# Substitutions in an antibody against Dscam2

The target is Down syndrome cell adhesion molecule-like protein Dscam2, from Entelegynae.

Target sequence: MLLRGPKFTLEPPPKVQFSNSSGTAIPCAADGRPTPVITWMKNEGQVIQDILGLRHVRHDGSLVFSPFSPDEYRADIHAATYRCIATNSVGAIASRDINVRASK

Starting antibody Fv, numbered sequentially along each chain: VH: QITLKESGPTLVKPTQTLTLTCTVSGFSLSIPAVNWIRQPPGKALEWLGVIWYDDYTEYNAAFMSRLTITKDNSKNQVVLTMNNMDPVDTATYYCARFKILGDSSALDYWGQGTLVTVSS VL: DIQMTQSPSSLSASVGDRVTITCKASQDIFSKLAWYQQKPGKAPKLLIYDAKKLHTGVPDRFSGSGYGTDFTFTISSLQPEDIATYFCQQLLSLPLTFGQGTKLEIK

Predicted complex (target, then binder):
């Protein structure tokens, strides 16, 4: 069985803007053998932790920012730079930086 | 003012399909996600699944082959469908909403629950 | 999946007593834990979120503490209306999981 390192099939755009009332989902997908696992990092390479109902990673690899009330705005979440990471046993690749900005 | 209320049949025969409706008031289904949770008599709570603002769903793996959650924002309704019911599925079924609180979330409002008995 | 283990399973105490219930997670959940009160035949009611913060309208005799895997719920002075089952819940990841509950009774 041939092994192949990850390659993005759907790389996120460099800028994502959304409103508190709309939310957004940022897809990220890659292929490879074995099938790569998608994770997300925030500034400085820290793998993000889910905050269920605000920001989480779906099982399809998408990073989701849910709609939120203005008092739920978090600058460290809603005005931050992210990267999608695709990893398999052969190697890992990172997407471009994704500048995320939500309006309150 | 915020309420969730479960409705549907209270008695179901084995192999039948259960359909429960959660009707919400005091908030829009376009923001908080709604969860379904059940509690068998005298036992711990079990999370069944969640439907997100954009209709994306996630299910407990133990139930995912027989669960469907849908919603209709204009009717303020979230619907649970569970196929192939068995007596072990006898439980009180709740819907509950996510609320973002601090660096975490919680289920801040729950419906009163509806007991569903599965028996011959 | 994250397992939540709660102790004791039942507890009997007198009015005015300090009551302590513990909850242990099978992995680090940081502060992503809630405590609920469930009276017989009723839906759960949120008491504490984010491990230690009181939900609106909850009396200050209730408190929570802990971080990581070990969490504690305390009633500083037990009142007759506190008869209920109490349970913890992790909110780090899906599936959401709950402690088995602690049934609290008045002597």
């Amino acid at each position: 069985m041939l092994l192949r390192g990850p390659k993005f099939t759907l790389e996120p755009p460099p800028k994502v803007q959304f409103s508190n009332s709309s939310g957004t989902a940022i897809p990220c997908a890659a292929d490879g053998r074995p099938t790569p696992v998608i994770t997300w990092m925030k500034n400085e390479g820290q793998v993000i932790q889910d905050i269920l109902g605000l920001r989480h990673v779906r099982h399809d690899g998408s990073l989701v920012f849910s709609p939120f009330s203005p008092d739920e705005y978090r600058a460290d979440i809603h005005a931050a730079t992210y990267r999608c990471i695709a990893t398999n046993s052969v190697g890992a690749i990172a997407s471009r930086d994704i500048n995320v900005r939500a309006s309150k | 003012q915020i309420t969730l209320k479960e409705s549907g049949p209270t008695l179901v025969k084995p192999t039948q399909t259960l359909t429960l409706t959660c009707t919400v008031s005091g908030f829009s289904l376009s923001i908080p996600a709604v969860n379904w949770i059940r509690q068998p008599p005298g036992k711990a709570l079990e999370w069944l699944g969640v439907i997100w603002y954009d209709d994306y769903t996630e299910y407990n793996a133990a139930f995912m082959s027989r669960l469907t959650i849908t919603k209709d924002n204009s009717k303020n309704q979230v619907v649970l469908t569970m196929n192939n019911m068995d007596p072990v599925d006898t439980a009180t079924y709740y819907c509950a909403r996510f609320k973002i609180l601090g660096d975490s979330s919680a289920l801040d409002y729950w419906g009163q629950g509806t007991l569903v008995t599965v028996s011959s | 999946d994250i397992q939540m283990t709660q102790s004791p399973s039942s507890l009997s105490a007198s009015v005015g007593d300090r009551v302590t219930i513990t909850c242990k997670a099978s992995q680090d959940i940081f502060s992503k834990l809630a405590w609920y009160q469930q009276k017989p035949g009723k839906a759960p009611k949120l008491l504490i979120y984010d491990a230690k913060k009181l939900h609106t309208g909850v009396p200050d005799r209730f408190s929570g503490s802990g971080y990581g895997t070990d969490f504690t719920f305390t009633i500083s002075s037990l009142q007759p209306e506190d008869i209920a089952t109490y349970f913890c819940q992790q909110l780090l990841s899906l599936p959401l999981t709950f402690g088995q509950g602690t049934k609290l009774e008045i002597k």

All structures and binding outcomes here are computed predictions, not measurements.

## Light-chain F30R

What happens when arginine replaces phenylalanine in CDR-L1?

Prediction: The variant is expected to be a weaker binder than the starting design, which remains the incumbent. Light-chain F30 rests against target Q49, whereas the arginine variant has no reliable placement. A flexible, charged chain may be a poor substitute for the flat ring.

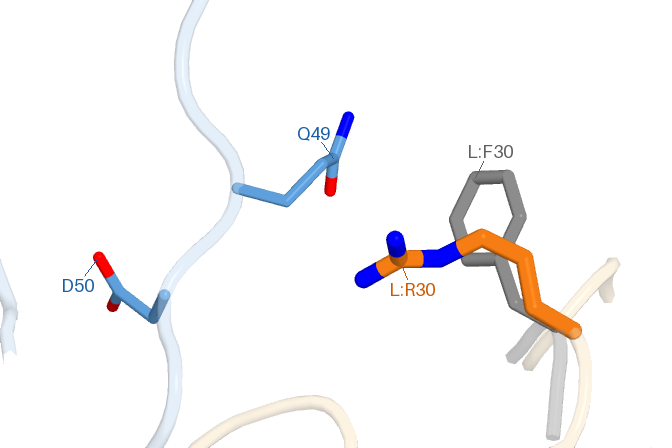
Light-chain F30R, with the old side chain in gray, the new one in orange and target Q49 and D50 in blue. Throughout, dashed lines are the polar contacts of just the one model drawn; some don't hold up in repeat predictions, and the text doesn't count them.

## Heavy-chain I100E

How does a negative charge fare at this CDR-H3 position?

Prediction: This is a predicted loss. Heavy-chain I100 lies against target G53, L54 and E72, and with glutamate the arrangement becomes uncertain. The substitution probably gives up nonpolar packing while bringing like charges together near E72.

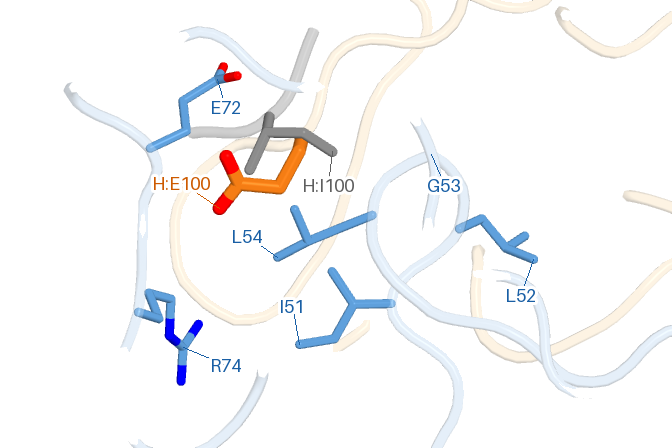
Heavy-chain I100E among target G53, L54, E72 and R74.

## Light-chain F30N

What does a small amide do in place of the CDR-L1 ring?

Prediction: Expected binding is about the same, so the incumbent stays. Asparagine trades the ring's packing against target Q49 for a hydrogen bond to that residue. Amides pair readily, and one interaction seems to compensate for the other.

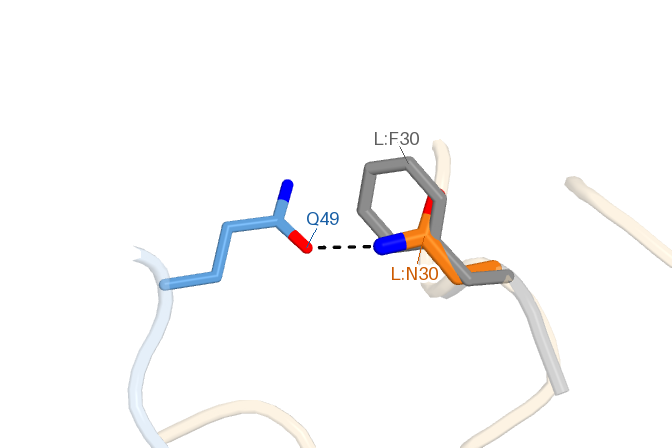
Light-chain F30N beside target Q49.

## Heavy-chain I100N

Does a neutral polar side chain suit this spot in CDR-H3?

Prediction: A weaker binder is expected. Isoleucine's contacts with target G53, L54 and E72 give way to a complex that cannot be modelled with confidence. Since asparagine and glutamate both fall short, lost hydrophobic packing is a likelier explanation than charge alone.

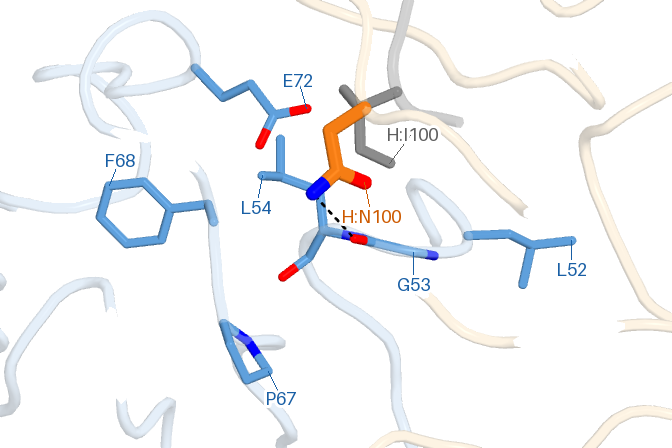
Heavy-chain I100N near target G53, L54 and E72.

## Heavy-chain S30R

What follows when a CDR-H1 serine becomes a long, positive arginine?

Prediction: Little change is predicted, and the incumbent keeps serine. Either residue only grazes target P67, which suggests that this position is too peripheral for the added charge to matter.

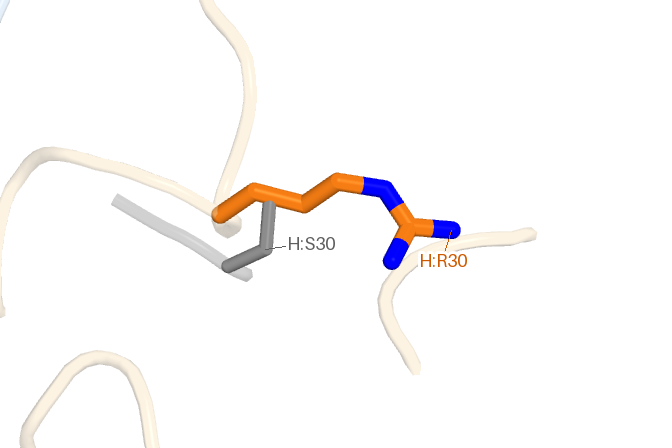
Heavy-chain S30R, with no target residue close enough to draw.

## Heavy-chain W52N

How does the design respond to asparagine in place of the CDR-H2 tryptophan?

Prediction: The result is a predicted loss. Heavy-chain W52 covers target G53 and H56, while the variant finds no dependable fit. A small amide probably cannot replace the broad aromatic surface.

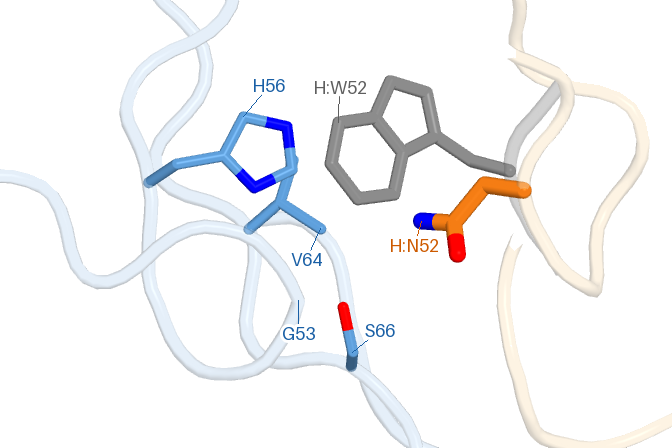
Heavy-chain W52N laid onto the incumbent's pose, with target G53, H56, V64 and S66.

## Heavy-chain F98Y

What is the effect of adding a hydroxyl to this CDR-H3 ring?

Prediction: The variant is expected to bind more weakly. Heavy-chain F98 makes a nonpolar contact with target L52, and tyrosine leaves the binding geometry in doubt. The hydroxyl may lack room or a hydrogen-bonding partner.

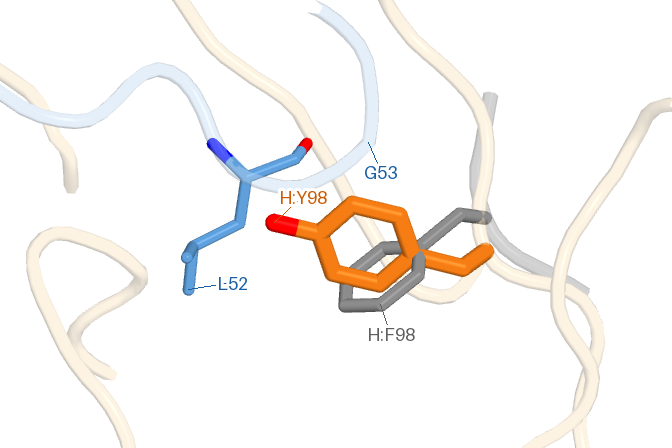
Heavy-chain F98Y next to target L52 and G53.

## Light-chain F30M

How does methionine compare with phenylalanine in CDR-L1?

Prediction: It brings a predicted loss. The ring that meets target Q49 is gone, and no trustworthy contacts emerge for methionine. Hydrophobicity alone seems insufficient: phenylalanine and asparagine both hold a flat group near the backbone, which methionine and arginine do not.

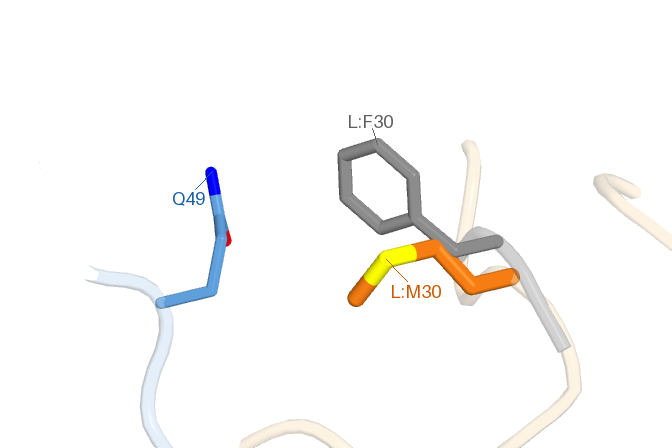
Light-chain F30M alongside target Q49.

## Heavy-chain Y53F

What comes of removing the hydroxyl from this CDR-H2 tyrosine?

Prediction: This is a predicted gain, and the variant becomes the incumbent. Phenylalanine keeps tyrosine's contacts with target S66 and P67 and also reaches V64. Without a polar tip, the ring may settle more comfortably against the nonpolar valine.

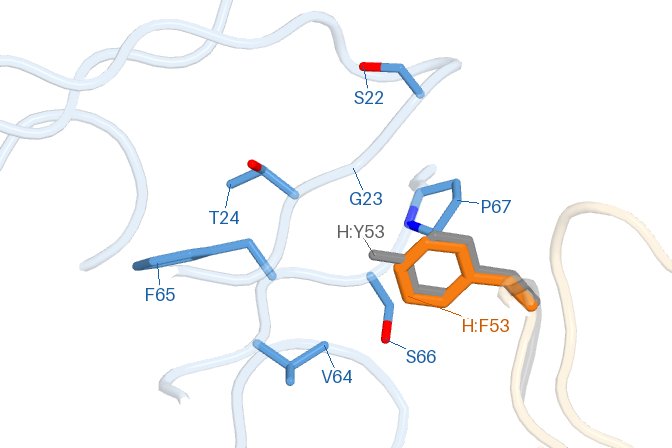
Heavy-chain Y53F with target V64, S66, P67 and their neighbours.

## Heavy-chain S105L

Does leucine help or hinder in place of this CDR-H3 serine?

Prediction: The variant is expected to be a much weaker binder than the new incumbent. Heavy-chain S105 forms a hydrogen bond to the backbone of target L52, and the leucine variant has no convincing placement. Leucine's side chain cannot make that bond and may also crowd the target loop.

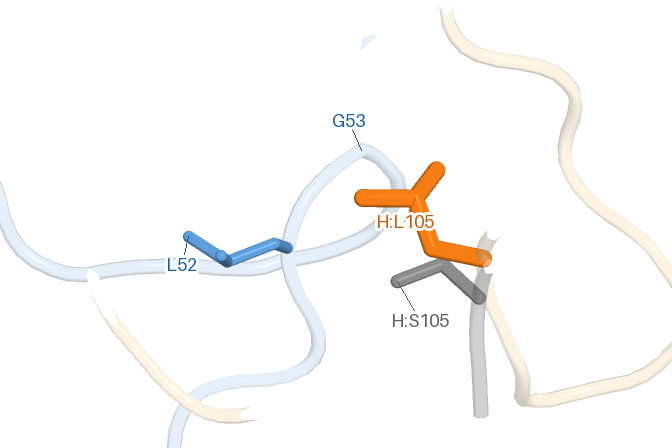
Heavy-chain S105L near target L52 and G53.

## Heavy-chain I31L

Does moving a side-chain branch in CDR-H1 make a difference?

Prediction: Modelled binding is essentially unchanged, so isoleucine stays. Heavy-chain I31 touches target P67, and leucine touches both P67 and F68. An extra contact does not necessarily bring a predicted gain.

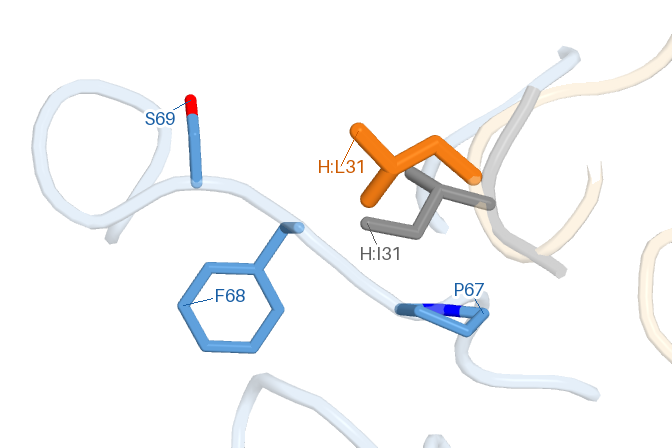
Heavy-chain I31L beside target P67, F68 and S69.

## Heavy-chain W52T

What if the CDR-H2 tryptophan becomes a short, branched threonine?

Prediction: The predicted loss is large. Tryptophan's packing against target G53 and H56 is removed, and how the variant would sit is unclear. Together with the asparagine result, this points to a need for a large side chain here.

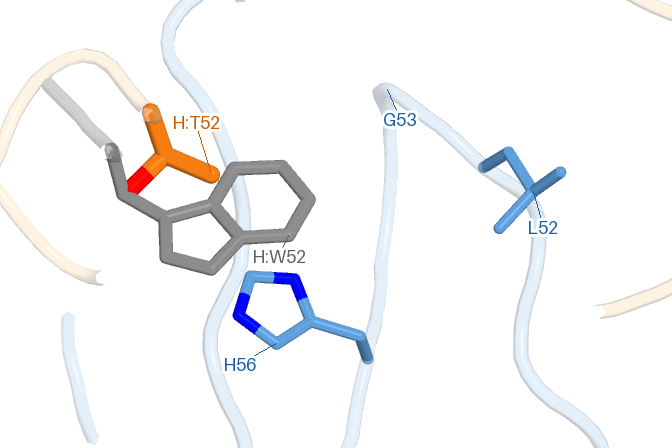
Heavy-chain W52T with target L52, G53 and H56.

## Heavy-chain I31K

How does lysine fare in place of the CDR-H1 isoleucine?

Prediction: A stronger binder is expected, and I31K joins heavy-chain Y53F in the incumbent. Lysine lies along target P67 and F68, where isoleucine meets only P67. Leucine reaches the same pair without benefit, so these contacts do not explain the result. Longer-range attraction to target E72 is one possibility.

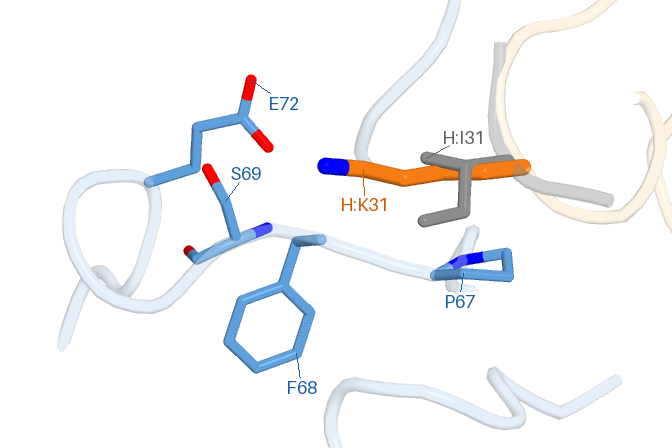
Heavy-chain I31K near target P67, F68, S69 and E72.

## Heavy-chain S105F

What does an aromatic ring do at this CDR-H3 position?

Prediction: It causes a large predicted loss. Serine's hydrogen bond to the target L52 backbone is forfeited, and no well-defined complex emerges. As with leucine, the missing hydroxyl, the added bulk or both may be responsible.

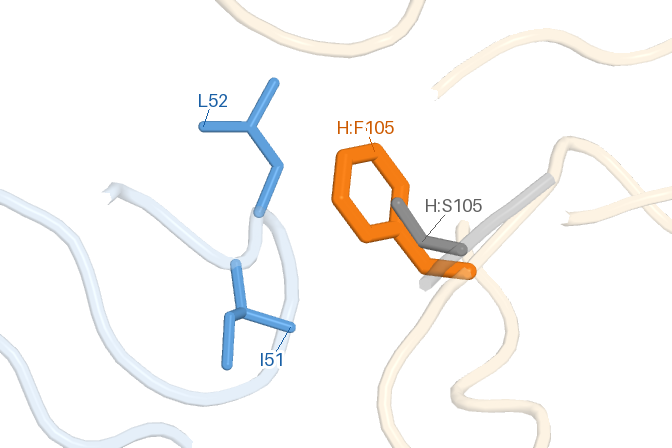
Heavy-chain S105F next to target I51 and L52.

## Heavy-chain F98W

What happens when the CDR-H3 phenylalanine grows into tryptophan?

Prediction: This variant is expected to be a far weaker binder. Phenylalanine fits against target L52, but the tryptophan variant cannot be positioned reliably. Tyrosine adds a little bulk and fares worse, while tryptophan adds more and fares far worse, suggesting a tight space.

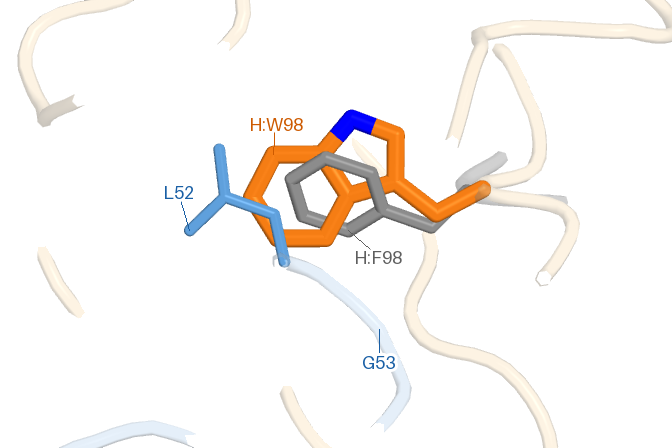
Heavy-chain F98W beside target L52 and G53.

## Heavy-chain P32R

What results from exchanging the CDR-H1 proline for arginine?

Prediction: The predicted gain is large, and the variant becomes the incumbent. Proline has no consistent contact with the target, whereas arginine forms a salt bridge with E72 in a target helix. That charge pair is probably the main benefit, though removing proline may also let the loop adjust.

Other contacts shift too. Heavy-chain K31 trades target F68 for S21, and the backbone of heavy-chain G102 gains a hydrogen bond to target R74. Heavy-chain F53 and Y56 lose touch with target G23 and D60, respectively, and heavy-chain D103 comes near the like-charged target D76.

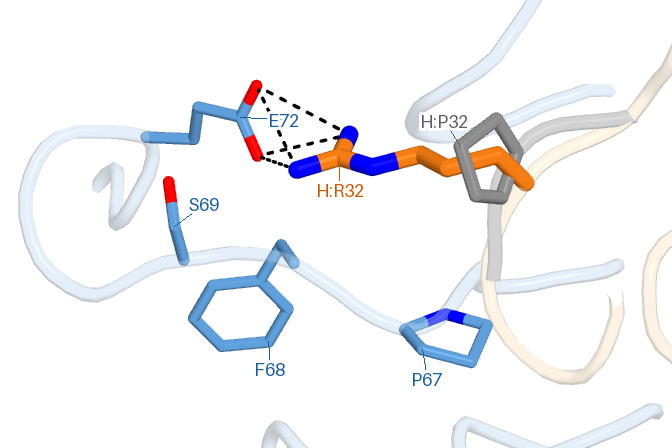
Heavy-chain P32R with target P67, F68, S69 and E72.

## Heavy-chain E58W

How does tryptophan compare with glutamate in CDR-H2?

Prediction: No clear change is expected, and the substitution is not kept. Glutamate only brushes target H56, R58 and H59. Tryptophan leans on R58 and H59, and light-chain L92 picks up a contact with target Q49. The added packing may merely offset the removal of a negative charge near target R58.

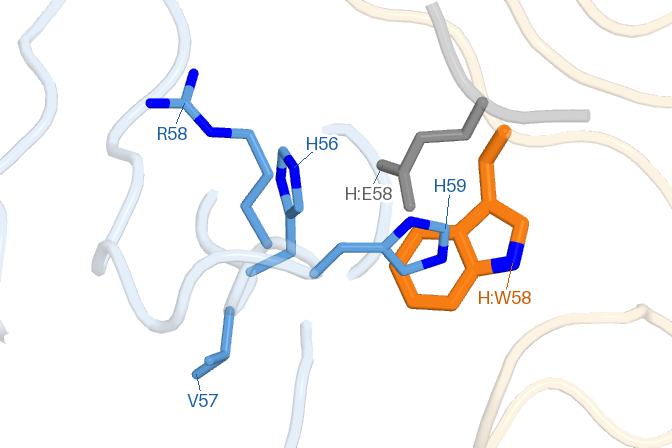
Heavy-chain E58W near target H56, V57, R58 and H59.

## The final design and what Dscam2 wants

The best design carries heavy-chain I31K, P32R and Y53F. It is expected to be a much stronger binder than the start, and its interface is modelled with confidence.

Final sequence: VH: QITLKESGPTLVKPTQTLTLTCTVSGFSLSKRAVNWIRQPPGKALEWLGVIWFDDYTEYNAAFMSRLTITKDNSKNQVVLTMNNMDPVDTATYYCARFKILGDSSALDYWGQGTLVTVSS VL: DIQMTQSPSSLSASVGDRVTITCKASQDIFSKLAWYQQKPGKAPKLLIYDAKKLHTGVPDRFSGSGYGTDFTFTISSLQPEDIATYFCQQLLSLPLTFGQGTKLEIK

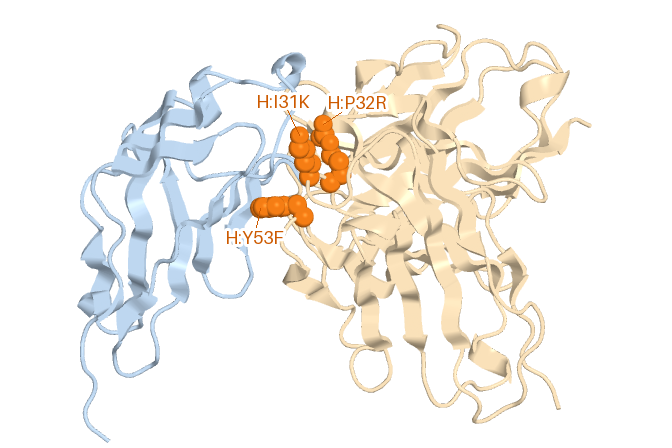
The final complex, with the target in pale blue, the binder in pale orange and side chains that differ from the start as orange spheres.

The predictions favor an interface carried mainly by the heavy chain, with complementary charges. Heavy-chain R32 pairs with target E72, while heavy-chain D54 and D103 pair with target R58 and R74, although neither aspartate is varied here. At heavy-chain position 31, beside target S21 and P67, lysine is preferred to isoleucine or leucine.

They also favor closely fitted packing. On the heavy chain, that means broad W52 against target H56, hydroxyl-free F53 against target V64, S66 and P67, F98 against target L52, and nonpolar I100 against target G53, L54 and E72. Opposite target Q49, light-chain position 30 accepts phenylalanine or asparagine.

Hydrogen bonds complete the modelled site. Heavy-chain Y56 and G102 engage target H59 and R74, while the small heavy-chain S105 and light-chain K32 reach the target backbone at L52 and D50.

On the heavy chain, the predictions argue against shrinking W52, enlarging F98, making I100 polar or replacing S105 with a bulky hydrophobic residue. On the light chain, they disfavor long, flexible side chains in place of F30.